Interviewer: How does an antibody grip a surface where acidic side chains lie among hydrophobic patches and exposed backbone? That is the problem at this site on glycine cleavage system H protein from Alphaproteobacteria.

The target is: MIKYSEDHEWIDLNDDTGTVGISPHAIEQLGDIVFVELPDVGINVDKGDAVAVFESVKAASDIYSPASGEIIEVNTALLDDLTAITPEAAMDCWLFKVKVSDASDLDDMMDDAAYKAMIA

The starting Fv is: VH: QVQLVQSGAEVKKPGASVKVSCKASGYSFTSHSMHWVRQAPGQGLEWIGYIRPLLGTAYYNQKFKNRVTMTRDTSTSTAYMELSRLRSEDTAVYYCARLDRGPFSSKDDKMIWGQGTTLTVSS VL: DIQMTQSPSSLSASVGDRVTITCKASQSLSVLGKNYLNWYQQKPGKAPKLLIYAASKLESGVPSRFSGSGSGTDFTLTISPVQAEDFATYYCQQLLSRTTTFGAGTKLELK

Predicted complex (target, then binder):
């Protein structure tokens, strides 16, 4: 089940594990990515915490956790080649996995159709 | 209501260090970046850097990179800025300010300022 | 770093005048339909006070005689009509990059 935030994060929730990344649209608007900072495994985060950073040639942005829980995995392979972060690959360029403490955190998030309508 | 309360005025000699504190209340301390900005007498605003309170990571203006350290204590919701090897040119008012930034934020783009901490560096 | 060029550095005005202050960024501050520029007023001995955020949005409690306009690289703060309490220094700030930067300031003085 994939949901999107107004902040252009996506979360793919399977059981209690949420995989989090940023949308193809957000990557397209940022342009070439030149810096990424990921959170540490083992920290606990609240929904809305600033947990990561993306920077492109155009702008830098904090990335916010869409859900509360423990960070259980980070995609360190992403840091090996930032040029692989493209709009086409955005859903494969996950940033971190959170063990979601309360699935109701996703209740205010958009499905794919609602998100596509917001960005049109 | 959001409030940032800073430590009191400091007088230091050249070569010393200063550590300024900024206690936050009225919001989730870890959900926003904390910035530090200074203003020398009669001069404009100069950005020093920021800290992300959740991670404790900081990013500094290159001018200060080797002399500034930003830290925080999440249990007291307090940010700190330490400036070392002080010079007379470091005489200024130092502000903390809360800001989220970037295109992926639905939060306000507002900067909310502390009251300022006056640092005087003189021999 | 994004350079912010603010002009004029100072100007004189009378109460009742219309005043414009400009700010130019070295690159576009517009991303995802938002302009990442704030305007501040500062009086001696006080922290800067937010007037305008997102280039054109008026902060709560700020009189409507203050307005912001522009997009991309070119931005304007307008004060009309100028009141006695408006004699102060004004700063623009970009909030797009990791290194947020301020204009050099514009001092508005009583003529």
């Amino acid at each position: 089940m994939i949901k999107y935030s107004e902040d252009h994060e996506w979360i793919d929730l399977n059981d209690d594990t949420g995989t989090v990344g940023i949308s193809p649209h957000a990557i397209e608007q940022l342009g070439d990515i030149v810096f990424v900072e990921l959170p540490d495994v083992g920290i606990n985060v609240d929904k809305g915490d600033a947990v990561a950073v993306f920077e492109s040639v155009k702008a830098a942005s904090d990335i916010y956790s869409p859900a509360s829980g423990e960070i259980i995995e980070v995609n360190t392979a992403l840091l090996d080649d930032l040029t692989a972060i493209t709009p086409e690959a955005a859903m494969d360029c996950w940033l971190f996995k959170v063990k979601v403490s309360d699935a109701s955190d996703l209740d205010d998030m958009m499905d794919d159709a609602a998100y596509k309508a917001m960005i049109a | 209501q959001v409030q940032l309360v800073q430590s009191g005025a400091e007088v230091k000699k050249p070569g010393a260090s200063v550590k300024v504190s900024c206690k936050a209340s009225g919001y989730s301390f870890t959900s926003h970046s904390m910035h530090w900005v200074r203003q020398a007498p009669g001069q404009g605003l100069e950005w020093i850097g920021y800290i992300r309170p959740l991670l404790g990571t900081a990013y500094y203006n290159q001018k200060f990179k080797n002399r500034v350290t930003m830290t925080r204590d999440t249990s007291t919701s307090t940010a700190y800025m330490e400036l070392s090897r002080l010079r007379s040119e470091d005489t200024a008012v130092y502000y903390c300010a809360r800001l989220d930034r970037g295109p992926f934020s639905s939060k306000d783009d507002k900067m909310i300022w502390g009251q300022g901490t006056t640092l005087t560096v003189s021999s | 770093d994004i350079q912010m060029t603010q002009s004029p550095s100072s100007l004189s005005a009378s109460v009742g005048d219309r005043v414009t202050i400009t700010c130019k960024a070295s690159q576009s501050l517009s991303v995802l339909g938002k302009n990442y520029l704030n305007w501040y007023q500062q009086k001696p001995g006080k922290a800067p006070k937010l007037l305008i955020y997102a280039a054109s949005k008026l902060e709560s409690g700020v009189p409507s005689r203050f307005s912001g306009s522009g997009s991309g690289t070119d931005f304007t703060l307008t004060i009309s009509p100028v009141q006695a309490e408006d004699f102060a220094t004004y700063y623009c700030q970009q909030l797009l990059s990791r290194t947020t930067t301020f204009g050099a300031g514009t001092k508005l003085e009583l003529k």

Designer: All structures and binding effects here are computed predictions, not measurements. H: and L: mark the binder's heavy and light chains, and unprefixed residues are the target's. Numbering is sequential along each chain.

Interviewer: The starting Fv is our working design. What do H:S31R and L:S97I do to it?

Designer: The modelled interface deteriorates. H:Arg31 rests against Gly48 and Asp49, which serine only grazes, but forms no salt bridge. L:Ile97 brushes more neighbors than serine without settling against any. The extra bulk seems to buy little.

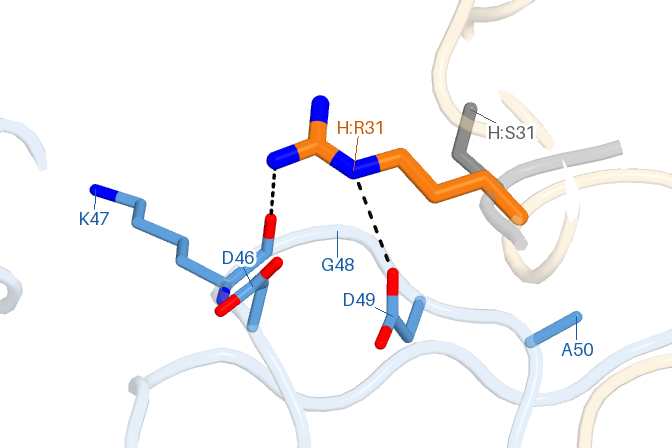
H:S31R beside Gly48, Asp49 and Ala50, with the old side chain gray, the new one orange and target residues blue. Only one of the repeated predictions is pictured each time, with dashes for its possible hydrogen bonds; the text goes by what most predictions agree on, which may be fewer bonds.

Interviewer: What about H:T57H with H:S105A?

Designer: That candidate is predicted to weaken binding. Histidine keeps threonine's hydrogen bond to Glu37, and alanine, like serine, lies against Tyr64. Elsewhere, H:Arg52 gains contact with Ala52 while H:Leu54 loses Val51. These shifts don't clearly explain the decline.

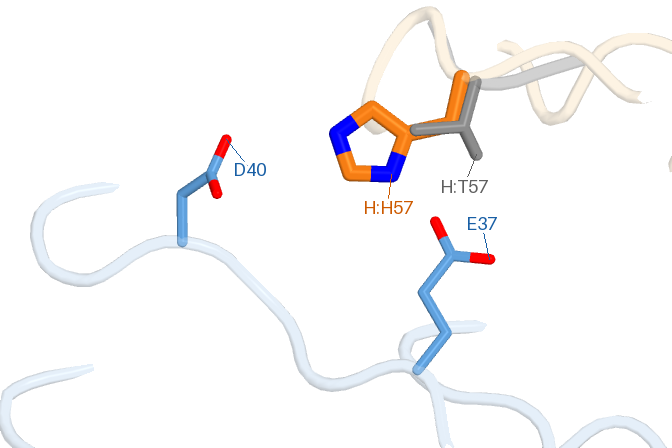
H:T57H with Glu37 and Asp40.

Interviewer: And H:S31G with H:G102R?

Designer: Predicted binding stays about level. H:Gly31 adds a backbone hydrogen bond with Ala50. H:Arg102, replacing a barely engaged glycine, meets Tyr64 and forms a salt bridge with Asp7, and neighboring loop residues gain backbone bonds. But H:Ser106 loses a hydrogen bond to Asp7, perhaps offsetting the gains. Neither swap is kept.

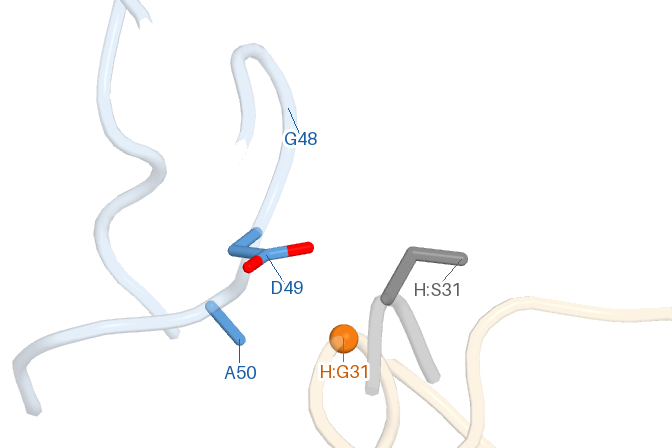
H:S31G beside Gly48, Asp49 and Ala50.

Interviewer: How do H:F104Y and L:R98K fare?

Designer: The modelled interface deteriorates sharply, with no reliable pose to inspect. In the working design, H:Phe104 nestles among His8, Ala26, Leu30 and Ser61, while L:Arg98 lies against Phe35 and pairs with Glu55. Burying a hydroxyl could be costly, as could losing arginine's flat charged group.

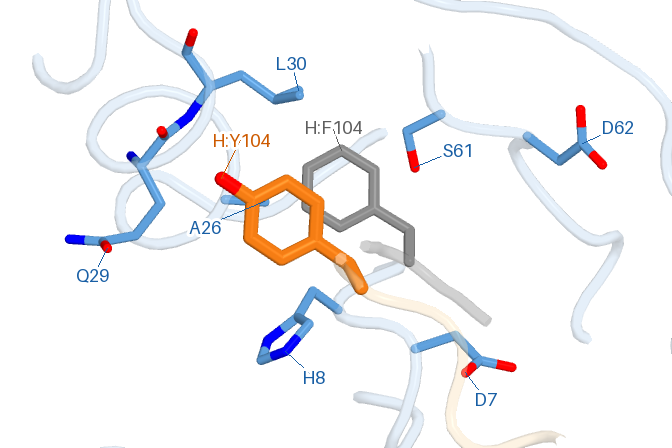
H:F104Y with His8, Ala26, Leu30 and Ser61.

Interviewer: What happens with H:S31Y and H:S33K?

Designer: They are predicted to weaken binding greatly. Both serines only skim the target, H:Ser33 at Asp62. A lysine there might seem a natural partner for the acid, but the candidate has no dependable pose. Crowding is one possible cause.

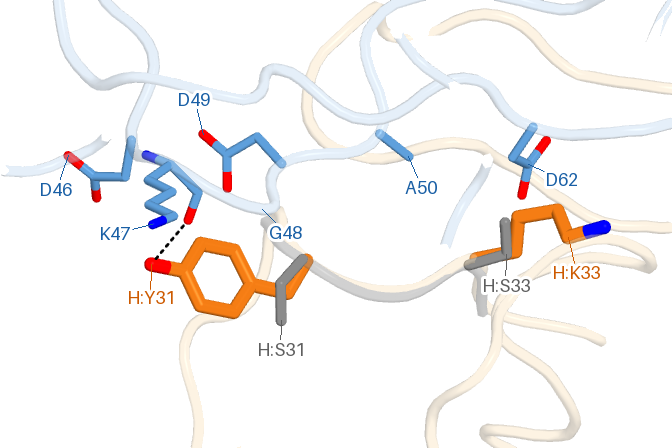
H:S31Y and H:S33K with Gly48, Asp49, Ala50 and Asp62.

Interviewer: And H:T57Y together with L:R98W?

Designer: The modelled interface deteriorates. Tyrosine still touches Glu37 but gives up threonine's hydrogen bond. Tryptophan retains Ala60 while losing Phe35 and the Glu55 salt bridge, and the backbone bond between H-bond partners L:Leu96 and Ala60 disappears. These rings apparently cannot repay the lost polar interactions.

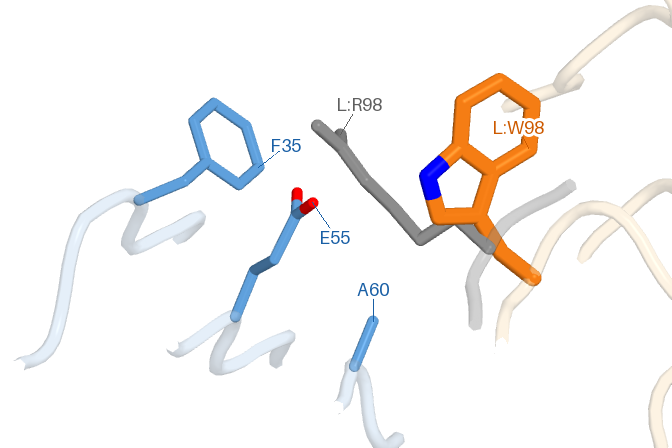
L:R98W with Phe35, Glu55 and Ala60.

Interviewer: What comes of H:F104L and L:L96I?

Designer: They are predicted to strengthen binding greatly, and this becomes the working design. H:Leu104 loses phenylalanine's contact with His8 but keeps Ala26, Leu30 and Ser61, including its backbone's bond to Ser61. L:Ile96 preserves leucine's contact with Ala59 and backbone pairing with Ala60, while H:Thr30 gains a backbone bond with Ala50. Perhaps the new shapes let the binder seat more comfortably, though neither swap can be credited alone.

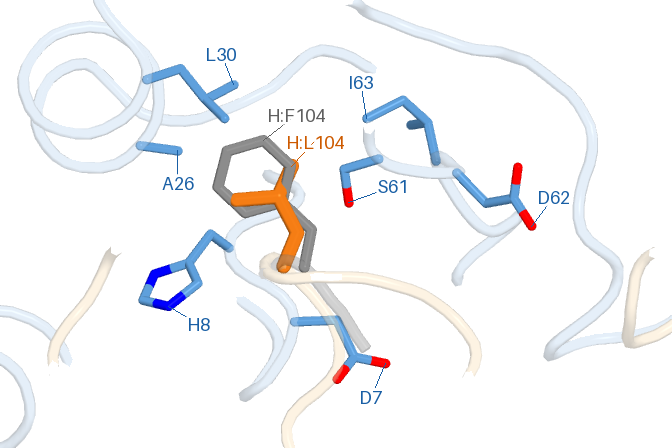
H:F104L among His8, Ala26, Leu30 and Ser61.

Interviewer: From there, what do H:M111T and L:V31L do?

Designer: The modelled interface improves, and both swaps carry forward. The contacts don't explain why. Neither residue at H:111 steadily touches the target, and L:Leu31 trades valine's firm contact with Ala59 for glancing ones with Gln29, Leu30, Lys58 and Ala59.

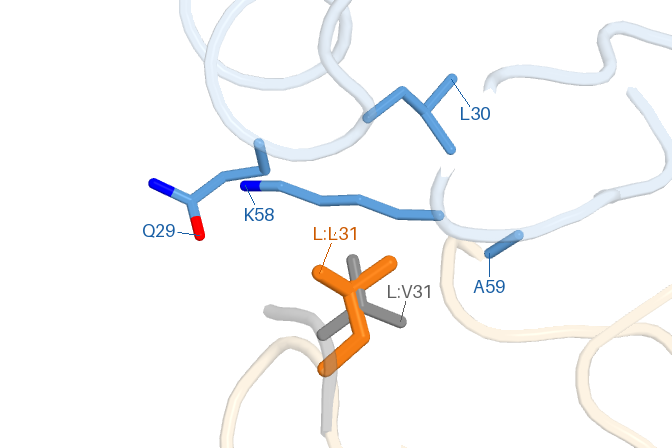
L:V31L with Gln29, Leu30, Lys58 and Ala59.

Interviewer: How about H:L54Y with H:L104K?

Designer: Predicted binding weakens drastically, and no trustworthy pose emerges. Both leucines occupy largely hydrophobic surroundings: H:Leu54 against Ile43, Val45 and Val51, and H:Leu104 against Ala26 and Leu30. Tyrosine may crowd the former patch, and lysine would probably bury a charge in the latter.

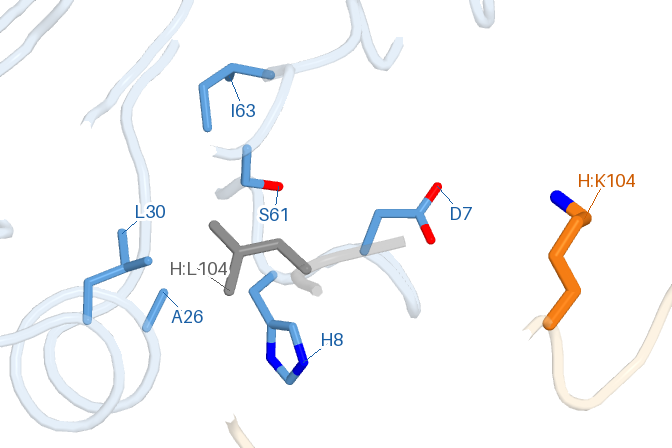
H:L104K laid onto the earlier design's pose, with His8, Ala26, Leu30 and Ser61.

Interviewer: And H:L54V with L:R98Y?

Designer: The modelled interface holds roughly steady, so the working design stands. The shorter valine keeps Asp49 but loses Ile43, Val45 and Val51. Tyrosine gives up Phe35 and the Glu55 salt bridge, yet reaches Val53 and hydrogen-bonds to Asp62 through both its backbone and side chain. Gains and losses plausibly cancel.

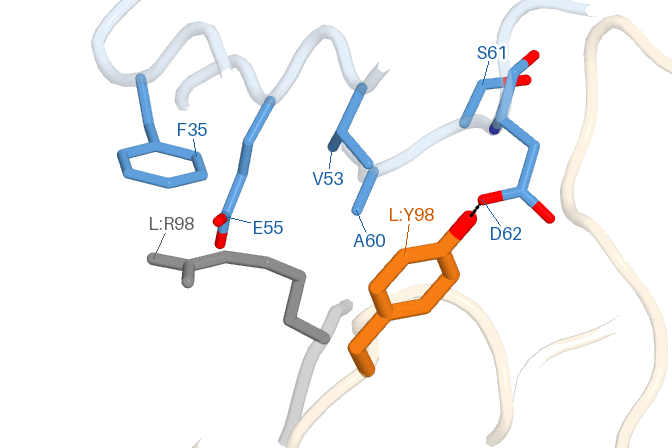
L:R98Y with Phe35, Val53, Glu55 and Asp62.

Interviewer: Where do H:S33N and H:S105I lead?

Designer: To weaker predicted binding. Asparagine, like serine, hardly reaches Asp62. H:Ile105 keeps Tyr64 and adds contact with Asp7, but H:Arg101 loses hydrogen bonds to Gly48 and Tyr64. The branched side chain may disturb how this loop, CDR-H3, lies.

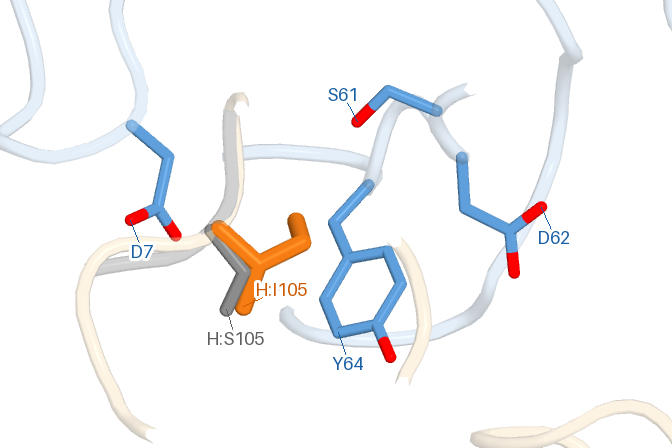
H:S105I with Asp7, Ser61, Asp62 and Tyr64.

Interviewer: Suppose H:L104V comes with the reversal L:L31V?

Designer: The modelled interface deteriorates. L:Val31 settles back onto Ala59. H:Val104 keeps the backbone bond to Ser61 and picks up Ile63, but loses Ala26 and Leu30. Valine looks too short to span this pocket, although the reversal may contribute too.

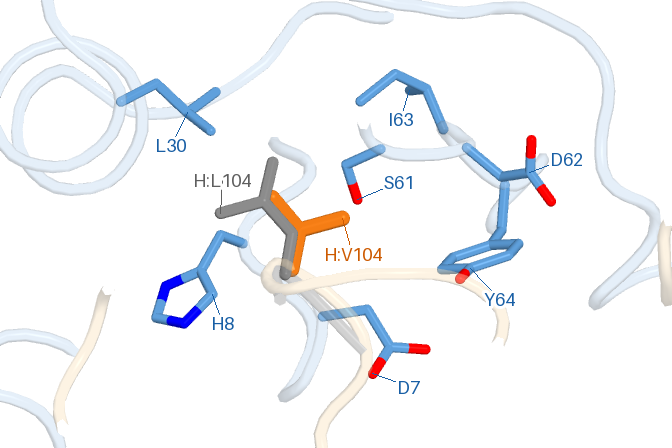
H:L104V with Leu30, Ser61 and Ile63.

Interviewer: What about H:L104Q and L:I96W?

Designer: A large loss of binding is predicted, and the pose is uncertain. Glutamine would put a polar amide where leucine meets Ala26 and Leu30. Tryptophan might be too bulky where isoleucine sits against Ala59 and pairs with the Ala60 backbone. Either could be responsible.

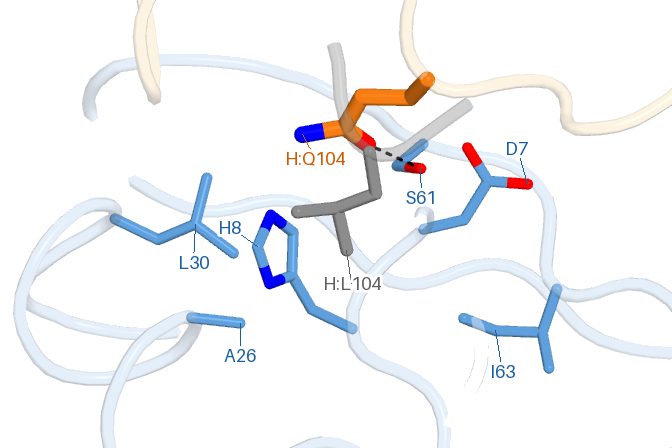
H:L104Q with Ala26, Leu30, Ser61 and Ile63.

Interviewer: How does the candidate with H:R101H and H:L104M compare?

Designer: Its modelled interface deteriorates severely. H:Arg101 hydrogen-bonds to Gly48 and, through its backbone, to Asp62 and Tyr64, whereas histidine merely brushes the latter two. Methionine keeps Ala26 but loses Leu30 and Ser61, backbone bond included. H:Lys107 picks up a bond to Gly48, apparently too little to secure the loop.

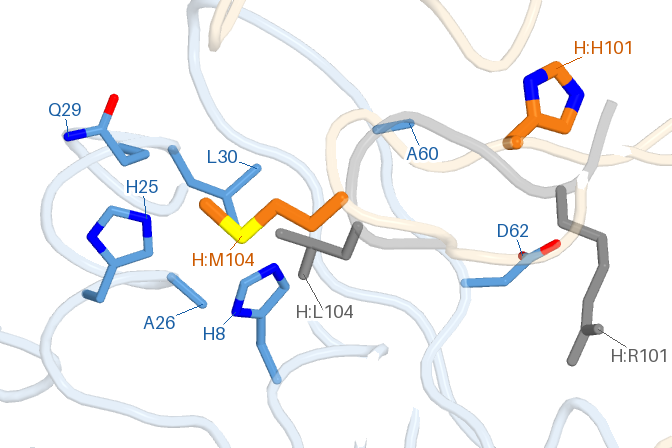
H:L104M and H:R101H with His8, Ala26, Leu30 and Asp62.

Interviewer: And H:S31Y paired with L:R98I?

Designer: That pair is predicted to weaken binding greatly. Tyrosine presses on Gly48 and Asp49, where serine makes only light contact. Isoleucine still touches Glu55 and Ala60, but loses Phe35 and cannot form a salt bridge. Covering an acid without a countercharge is probably costly, and bulk at H:31 may add to that.

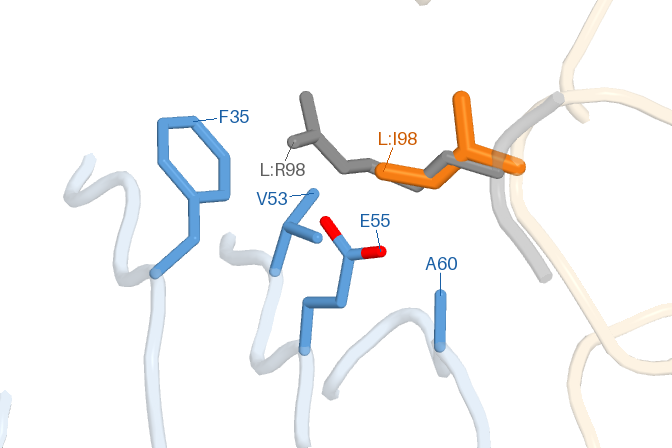
L:R98I with Phe35, Val53, Glu55 and Ala60.

Interviewer: What do H:R52N and L:S97G do?

Designer: The modelled interface improves, and both join the working design. H:Arg52 has salt bridges with Glu37 and Asp62, plus contacts with Ala52 and Val53. Asparagine replaces all that with a hydrogen bond to the Ala50 backbone. L:Gly97, like serine, scarcely touches the target, while H:Pro103 gains contact with Ala60. Smaller residues may allow closer seating, and salt bridges don't always repay the cost of shedding water, but the two swaps' effects can't be separated.

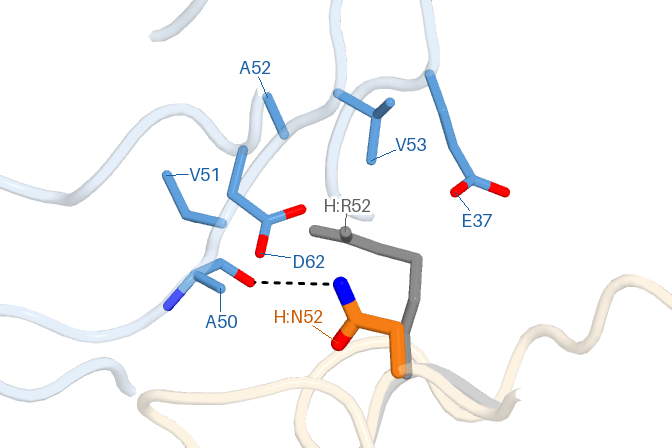
H:R52N with Glu37, Ala50, Val53 and Asp62.

Interviewer: Which design comes out best overall?

Designer: That one, with far stronger predicted binding than the start. It carries H:R52N, H:F104L, H:M111T, L:V31L, L:L96I and L:S97G.

Its sequence is: VH: QVQLVQSGAEVKKPGASVKVSCKASGYSFTSHSMHWVRQAPGQGLEWIGYINPLLGTAYYNQKFKNRVTMTRDTSTSTAYMELSRLRSEDTAVYYCARLDRGPLSSKDDKTIWGQGTTLTVSS VL: DIQMTQSPSSLSASVGDRVTITCKASQSLSLLGKNYLNWYQQKPGKAPKLLIYAASKLESGVPSRFSGSGSGTDFTLTISPVQAEDFATYYCQQLIGRTTTFGAGTKLELK

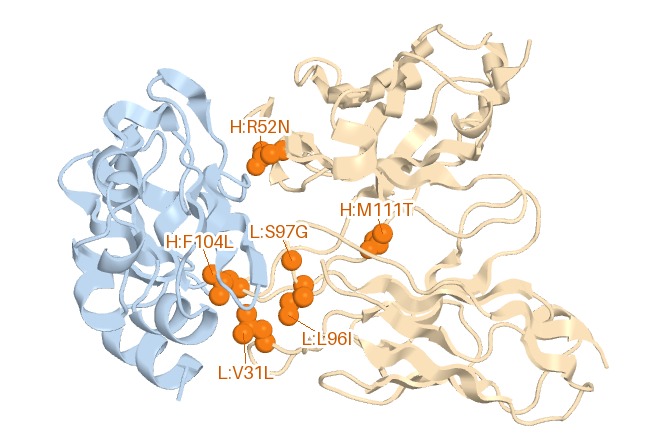
The final complex, with the target pale blue, the binder pale orange and side chains that differ from the start as orange spheres.

Interviewer: So what does this target want from a binder?

Designer: Every candidate pairs two swaps, so preferences at single positions are inferences. The predictions favor well-fitted hydrophobic side chains: leucine at H:104 among His8, Ala26, Leu30 and Ser61, leucines at H:54 and H:55 around Val51, and isoleucine at L:96 against Ala59. They also favor hydrogen bonds involving backbone, from H:104 to Ser61, L:96 to Ala60, and H:Thr30 and H:Asn52 to Ala50.

For the acids, the favored design offers hydroxyls, with H:Thr30 at Asp49, H:Thr57 at Glu37 and H:Ser106 at Glu6 and Asp7. It also uses arginines that combine a salt bridge with an aromatic neighbor: H:Arg101 with Asp7 and Tyr64, and L:Arg98 with Glu55 and Phe35. Tyrosine may be an alternative at L:98.

The predictions lean against polar, charged or poorly fitting residues at H:104, bulk at H:31 and H:33, and removing L:Arg98 without supplying new polar bonds. Acidic as this site is, they favor fit and hydrogen bonding over simply adding positive charge.